The target is bS6, a protein of the small subunit of the bacterial ribosome. Its sequence is: MRKYELICIIKTNLDMEGIEQVTQNISDNIVNMGGQILNVDKIGRKKLGYEIDKLRDGFFVVFNIELPENKVADLKRYLKLNEDVIRELTTVQEKVKVAS

The site is mostly a face of its beta sheet, together with the edge of a helix, a neighboring loop and the C-terminal tail. The binder is an 87-residue helical minibinder, starting from this sequence: DMIPRKILKKVVKMANDQIKKGDLSFEAVQNLKRKITKTLIKEAGLPKKDAVYLAVKIIRFAFQGETLEEIEEYVKEFKKKYLDANQ

A model of the two together, with the target as the first chain:
């Protein structure tokens, strides 16, 4: 088990209920892989700073999770196959002194 | 001030270049993190813990499409909040 930060960009042609459903589906898949959801932070809509099918907004969600290290490839594969997820980034969560 | 703008521009460019290549495999991102961390330590003089944390955040913000100016603002706020609160 290791802690990860997962950033997903979700299509904005969905309404907020659809975005919530995609967020929940991602969480369920992480749990099904033996992971745990530590926090979900819905950042909101942001302009994409680089070309993904022209200039588009995306809905950014950050997941803080625990996941077995050997499941990271499976998670990334699931996210790449998810038609509602435009892009994803997974990084190891680092410990640091936190203000307040 | 804590990170010269030239050094910040360099590490942001490293992140943007990797993102543009499209190779965001876990190993590729870990290697990018390590490279940015070393640059921040060696060229900006950051303590290792701070450099590692900022490297991850720089990669995240570049992935989110933040501009150099926006990332620079975050780095200034990080130093203010993180270091000042620990004293």
């Amino acid at each position: 088990m290791r802690k990860y930060e997962l950033i997903c960009i979700i299509k904005t042609n969905l309404d907020m209920e659809g975005i919530e459903q995609v967020t929940q589906n991602i969480s369920d898949n992480i749990v099904n892989m033996g992971g745990q959801i530590l926090n979900v932070d819905k950042i909101g809509r942001k302009k994409l700073g680089y070309e993904i099918d022209k200039l588009r907004d995306g809905f950014f969600v950050v997941f803080n999770i625990e996941l077995p290290e050997n499941k990271v490839a499976d998670l990334k594969r699931y996210l790449k196959l998810n038609e509602d997820v435009i892009r994803e980034l997974t990084t190891v969560q680092e410990k640091v002194k936190v203000a307040s | 001030d804590m990170i010269p703008r030239k050094i910040l521009k360099k590490v942001v460019k490293m992140a943007n270049d990797q993102i543009k290549k499209g190779d965001l495999s876990f190993e590729a991102v870990q290697n990018l993190k390590r490279k940015i961390t070393k640059t921040l330590i060696k060229e900006a003089g950051l303590p290792k813990k701070d450099a590692v944390y900022l490297a991850v955040k720089i990669i995240r913000f570049a992935f989110q499409g933040e501009t150099l100016e926006e990332i620079e603002e975050y780095v200034k706020e990080f130093k203010k909040k993180y270091l000042d609160a620990n004293q």

None of these binders has been made or assayed, so all structures and outcomes are predictions. Each variant is built on the current lead, meaning the best design so far, and every replacement is in the binder.

Val52Thr vs. the starting design: about equivalent in predicted binding. Val52, on binder helix 3, rests against target Glu94. Threonine has a similar shape, with a hydroxyl in place of one methyl, but this variant cannot be placed reliably on the target, so contacts cannot explain the tie. The starting design stays as the current lead.

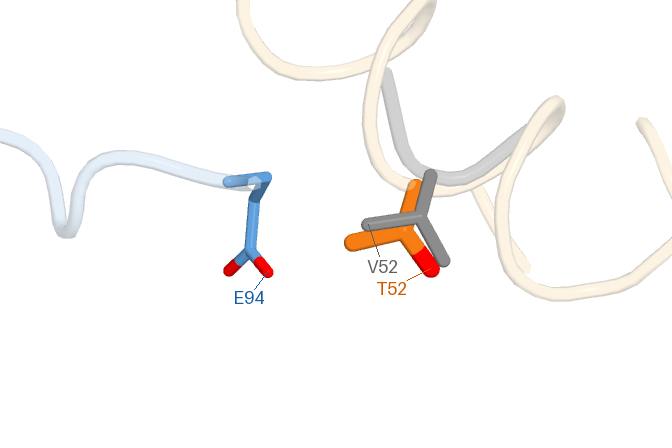
Val52Thr beside target Glu94, with the old side chain in gray, the new one in orange and the target in blue. The close-ups each come from a single predicted structure, whose polar contacts are dashed; only those that persist from model to model count as bonds in the text.

In terms of predicted binding, Arg60Gln is a large improvement over the current lead. Arg60 on helix 3 forms a salt bridge with target Glu5 and lies against target Ile7. Glutamine keeps the Ile7 contact and hydrogen bonds to both Glu5 and Thr91 of the target, while binder Gln64 now reaches Ile7 too. A shorter amide that bridges two strands probably fits this part of the sheet better than a bulky charged group. Gln60 is carried forward.

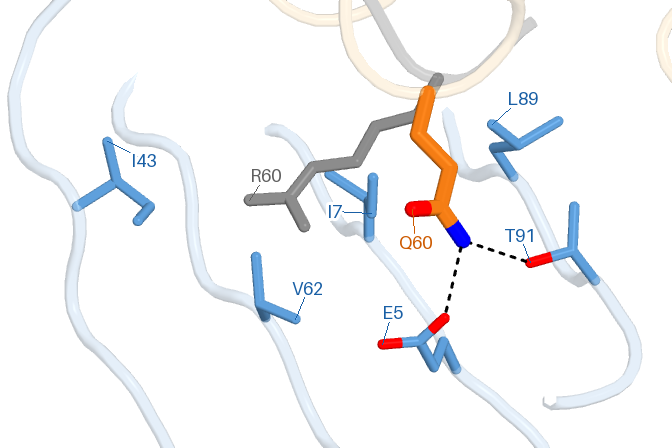
Arg60Gln among target Glu5, Ile7, Leu89 and Thr91.

The predicted binding verdict on Phe63Asp: much worsened. The Phe63 ring, also on helix 3, sits against target Ile7, Ile9, Arg87, Glu88 and Leu89. With aspartate, the model finds no dependable binding arrangement. The likely problem is that a small carboxylate covers little of this largely hydrophobic patch and is costly to strip of water.

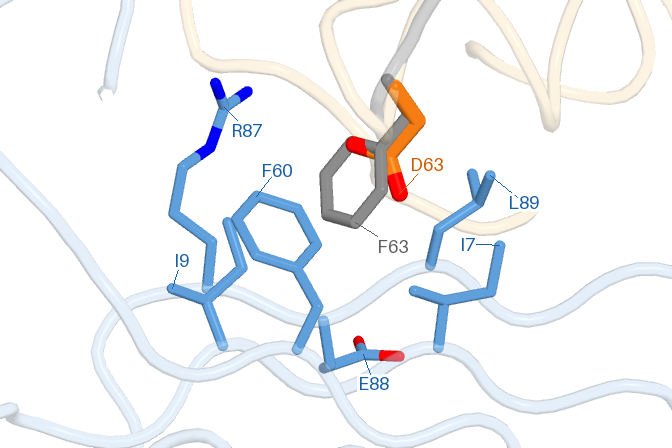
Phe63Asp laid onto the current lead's pose, with target Ile7, Ile9, Arg87 and Leu89.

Gln64Val with Asp84Ala vs. the current lead: predicted stronger. Valine at the end of helix 3 meets the same target residues as glutamine, Ile7 and Phe60, but offers them a nonpolar surface. On helix 4, Asp84 has no lasting contact and alanine only grazes target Ala99. Nearby, binder Phe78 and Lys81 gain contact with target Val98, and binder Ala85 with target Lys97. The benefit could come from the sheet, the tail or both, and the two replacements are kept together.

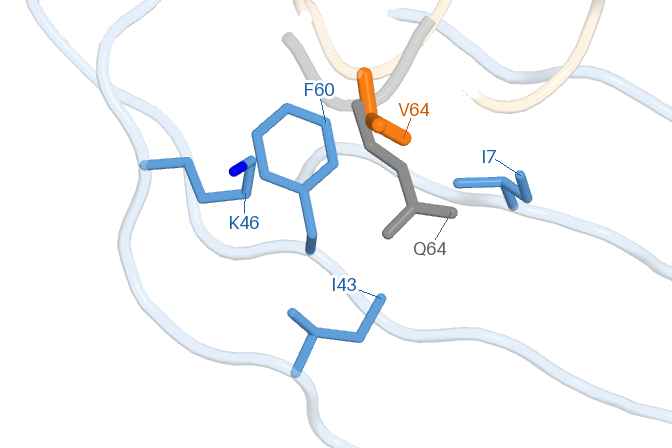
Gln64Val with target Ile7, Ile43, Lys46 and Phe60.

For modelled binding, Phe63Glu is a big step backward from the current lead. The ring that spans target Ile7, Ile9 and Leu89 is gone, and the binder's placement becomes uncertain. Glutamate reaches one methylene farther than aspartate, but extra length apparently cannot make a charge suit this patch.

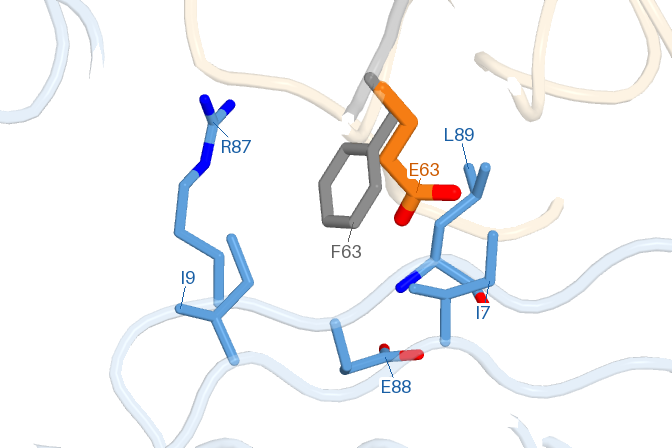
Phe63Glu superimposed on the current lead's pose, near target Ile7, Ile9, Glu88 and Leu89.

The computed verdict on Phe78Ile with Lys81Tyr: binding is greatly worsened. In the current lead, these helix 4 residues hold the target's tail, Phe78 against Val96 and Val98, and Lys81 against Val98 and Ala99, with a backbone-to-backbone hydrogen bond to Ala99. Neither new residue keeps a stable contact. Binder Ala85 and Phe26 lose some packing too, though binder Phe63 gains a backbone hydrogen bond to target Tyr50. A loosened tail is the plausible cause, but the pair does not show how much each replacement costs.

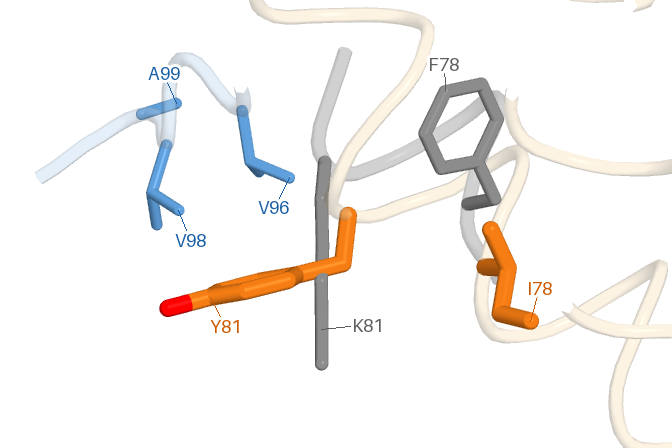
Phe78Ile and Lys81Tyr alongside target Val96, Val98 and Ala99.

Phe26Asp vs. the current lead: expected to be weaker. Phe26 on helix 2 covers target Tyr4, Val72, Lys76, Thr90 and Val92, where helix meets sheet. Aspartate merely brushes Lys76, and binder Lys81 also slips off target Val98. A carboxylate probably sits poorly on this mostly nonpolar surface, even with a lysine close by.

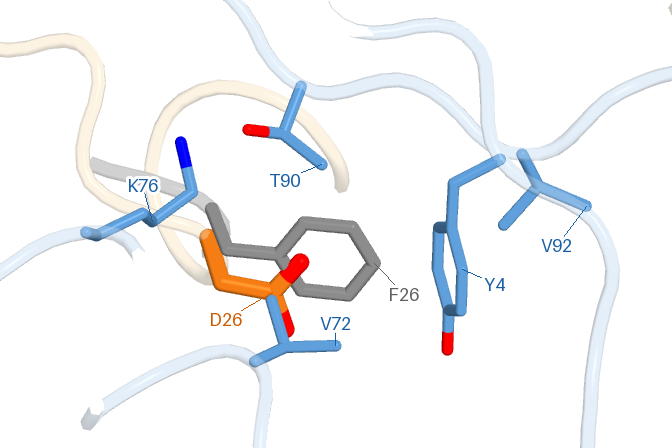
Phe26Asp with target Tyr4, Val72, Lys76, Thr90 and Val92.

In terms of predicted binding, Lys33Asn with Val56Gln is a major step backward. Lys33 on helix 2 makes a salt bridge with target Glu94, which the shorter, neutral asparagine cannot replace. On helix 3, Gln56 keeps valine's contact with target Thr91 and adds a hydrogen bond to the backbone of target Val92. Elsewhere, the binder gains a backbone hydrogen bond to target Tyr50 but loses one to target Lys76, and binder Ile59 leaves target Leu89. The new bonds seem not to repay the losses, whichever replacement is mainly responsible.

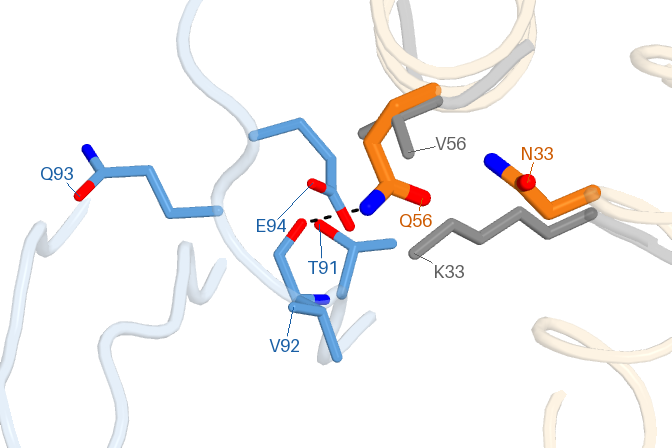
Lys33Asn and Val56Gln near target Thr91, Val92, Gln93 and Glu94.

The predicted binding verdict on Ile19Asp: sharply worsened. Ile19 on helix 1 hydrogen bonds to target Arg87 through its backbone, and the variant has no trustworthy bound position. Aspartate has the same backbone, so that contact alone does not explain the drop. Perhaps a hydrophobic side chain helps hold this part of the binder in place.

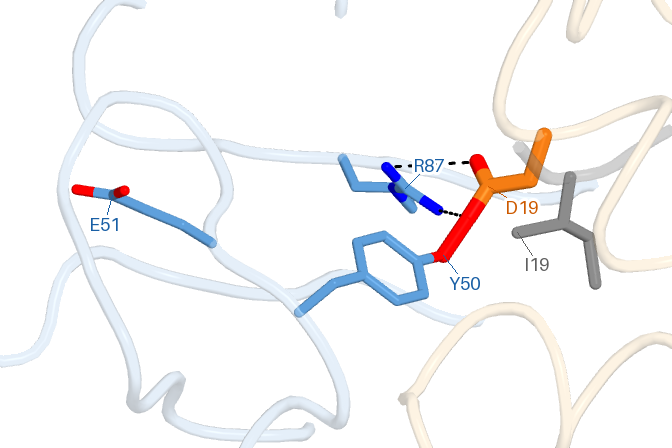
Ile19Asp with target Tyr50, Glu51 and Arg87.

Phe26Tyr vs. the current lead: roughly equivalent in modelled binding. Tyrosine stays against target Val72 and Lys76 but gives up phenylalanine's contacts with target Tyr4, Thr90 and Val92. This suggests that the binder does not need to cover that whole patch. Phe26 stays.

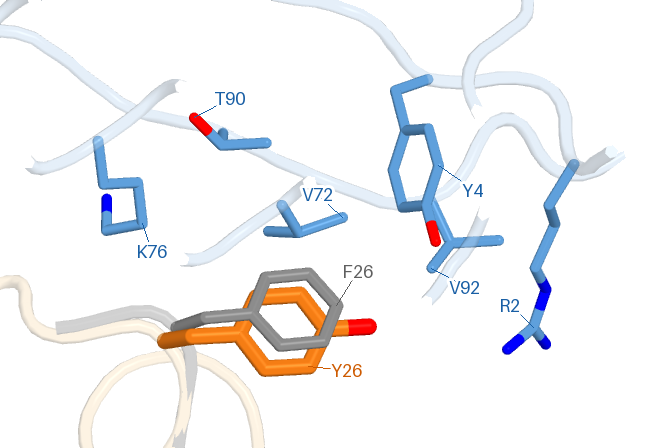
Phe26Tyr among target Tyr4, Val72, Lys76, Thr90 and Val92.

For computed binding, Lys81Phe is a long step back from the current lead. Lysine's packing on target Val98 and Ala99 disappears along with its backbone hydrogen bond, and the ring finds no steady partner. Binder Phe78 and Ala85 lose tail contacts as well. As with tyrosine here, a bulky ring may keep the tail from lying along helix 4, which would be one way for a side chain replacement to break a backbone bond.

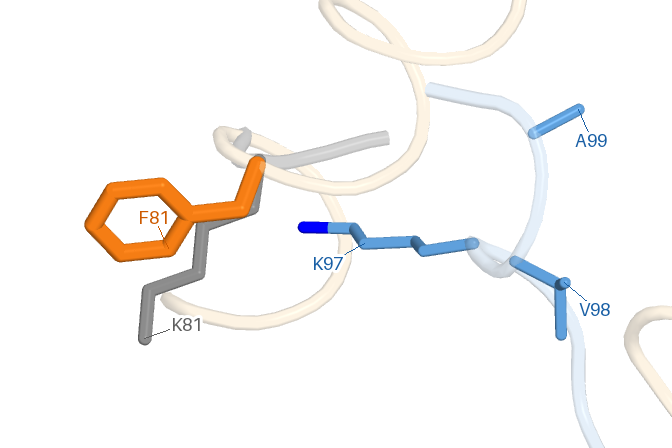
Lys81Phe beside target Lys97, Val98 and Ala99.

The verdict on Ala85Gly: predicted binding is far worse. Ala85, at the end of helix 4, nestles against target Lys97, Val98 and Ala99, and glycine holds none of them. Binder Phe78 and Lys81 also lose packing on the tail, although binder Phe63 picks up the backbone bond to target Tyr50. Removing the methyl takes away a contact surface and probably lets the helix end fray.

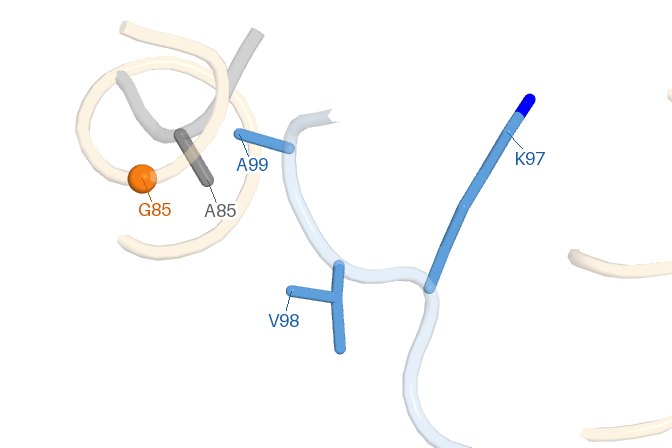
Ala85Gly with target Lys97, Val98 and Ala99.

Asp50Val vs. the current lead: stronger in the prediction. Both residues at this helix 3 position only skim target Val96, and binder Lys81 actually loses its packing on target Val98, so the contacts do not account for the gain. Removing a charge near the nonpolar part of the tail is one possible reason. Val50 is carried forward.

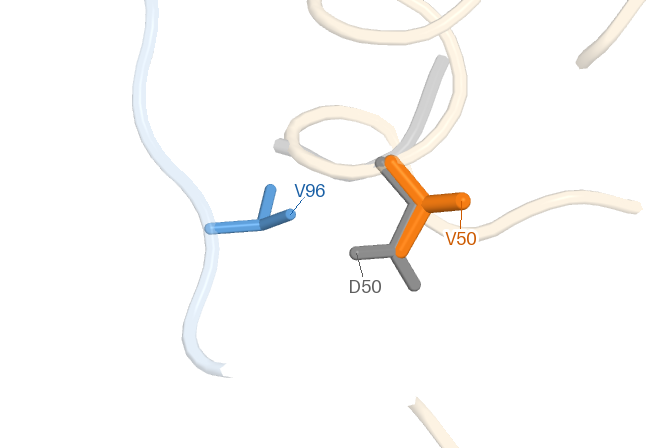
Asp50Val next to target Val96.

In terms of expected binding, Lys33Leu is a step backward from the current lead. Leucine trades the salt bridge and packing with target Glu94 for a glancing touch on target Val92. Binder Phe26 also loses target Lys76, and binder Val56 loses target Thr91. Since this replacement comes alone, it is better evidence that the charge pair is useful.

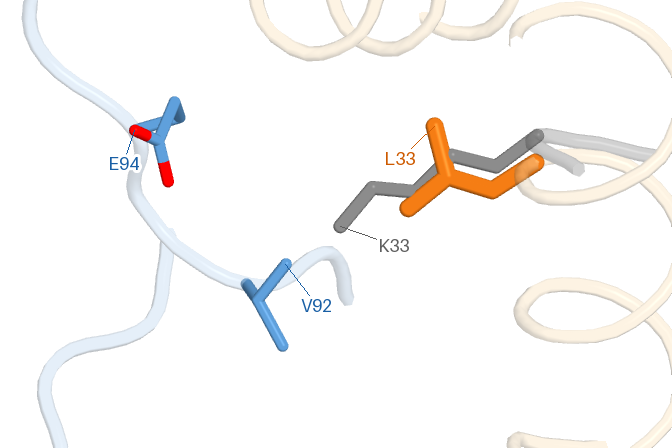
Lys33Leu with target Val92 and Glu94.

The modelled binding verdict on Leu24Val with Phe63Ile: much worsened. Binder residue 24, in a loop, keeps its backbone hydrogen bond to target Lys76. Ile63 still meets target Arg87 and Leu89 and makes a backbone bond to target Tyr50, but it falls short of Ile7, Ile9 and Glu88. The bond from binder Ile19 to target Arg87 goes too, as does some packing on the tail. Hydrophobicity without the ring's reach seems insufficient, though Leu24Val may share the blame.

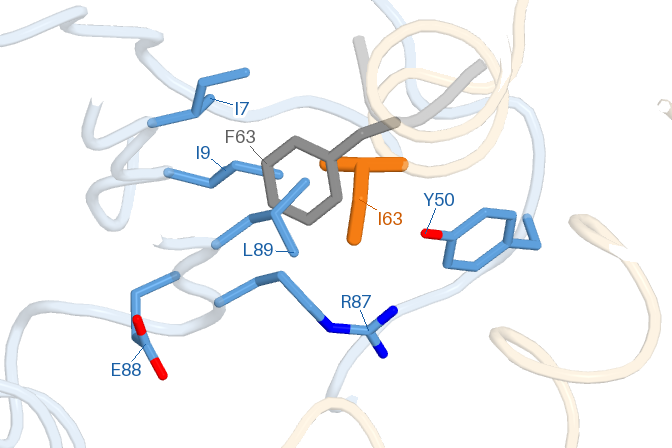
Phe63Ile among target Ile7, Ile9, Tyr50, Arg87 and Leu89.

Phe63Gln with Phe78Ile vs. the current lead: predicted far weaker. This takes one ring off the target's sheet and another off target Val96 and Val98, and no convincing complex emerges. Their shares cannot be separated, but the result agrees with the earlier losses involving both positions.

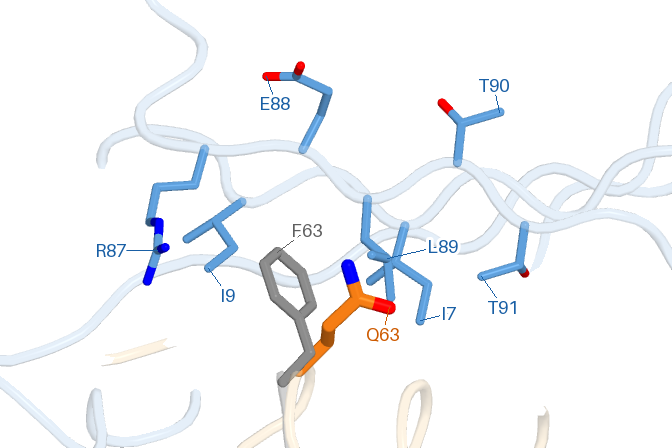
Phe63Gln overlaid on the current lead's pose, with target Ile7, Ile9, Arg87 and Leu89.

For predicted binding, Ile19Phe with Lys33Gln is a step down. Phe19 leans on target Tyr50 in place of the backbone bond to target Arg87, while Gln33 lets go of target Glu94. New contacts from binder Leu24 to target Arg87 and from binder Lys81 to target Val98 do not make up the difference. The missing salt bridge could explain the loss by itself, so the effect of Phe19 remains open.

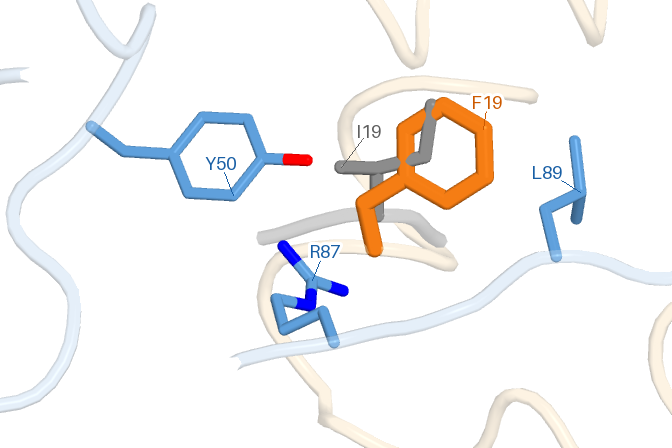
Ile19Phe with target Tyr50, Arg87 and Leu89.

The computed binding verdict on Phe26Ser with Ala85Glu: about steady. Serine barely reaches target Val72 and Lys76, while glutamate preserves alanine's contacts with target Lys97, Val98 and Ala99. Unless the two effects cancel, this suggests that the trouble with Asp26 is more its charge than the missing ring, and that binder position 85 has room for more than a methyl. Neither is adopted.

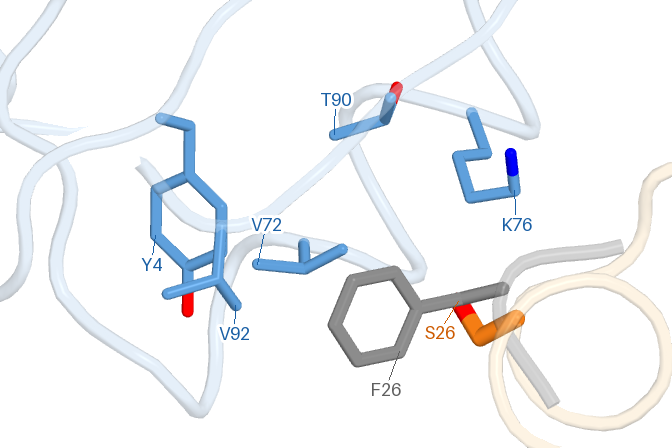
Phe26Ser near target Tyr4, Val72, Lys76, Thr90 and Val92.

Phe61Lys vs. the current lead: about equivalent in predicted binding. Neither side chain at this helix 3 position stays in touch with the target, which probably explains the tolerance. Binder Phe26 loses target Lys76, and binder Glu66 its salt bridge with target Lys46, at no evident cost. The current lead is unchanged.

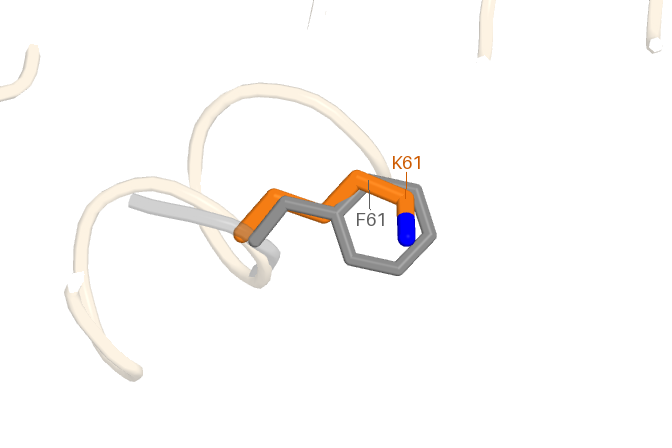
Phe61Lys, with no target residue near enough to draw.

The best design overall carries Asp50Val, Arg60Gln, Gln64Val and Asp84Ala. It is predicted to bind far better than the start, with a confidently modelled interface, and its sequence is: DMIPRKILKKVVKMANDQIKKGDLSFEAVQNLKRKITKTLIKEAGLPKKVAVYLAVKIIQFAFVGETLEEIEEYVKEFKKKYLAANQ

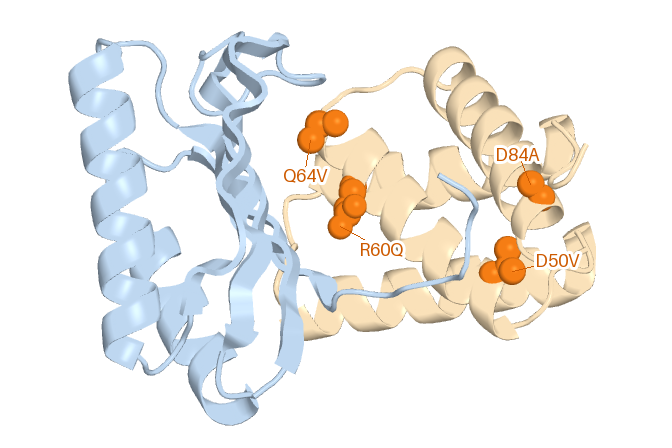
The final complex, with the target in pale blue, the binder in pale orange and the side chains that differ from the start as orange spheres.

Against the target's sheet, the predictions favor a phenylalanine at binder position 63, spanning target Ile7, Ile9 and Leu89, and a glutamine at 60, bridging target Glu5 and Thr91. They also favor a lysine at binder position 33 to pair with target Glu94, and keeping isoleucine at 19. Valine at 50 helps for unclear reasons, while valine at 64 and alanine at 84 are supported only as a pair.

The target's tail is best held by binder Phe78, Lys81 and a residue at 85 that has a side chain to pack with, such as alanine. Binder positions 26, 52 and 61 look more forgiving. For predicted binding, the things to avoid in the binder are acidic residues at 19, 26 or 63, losing the ring at 63 or the charge at 33, an aromatic at 81 and glycine at 85.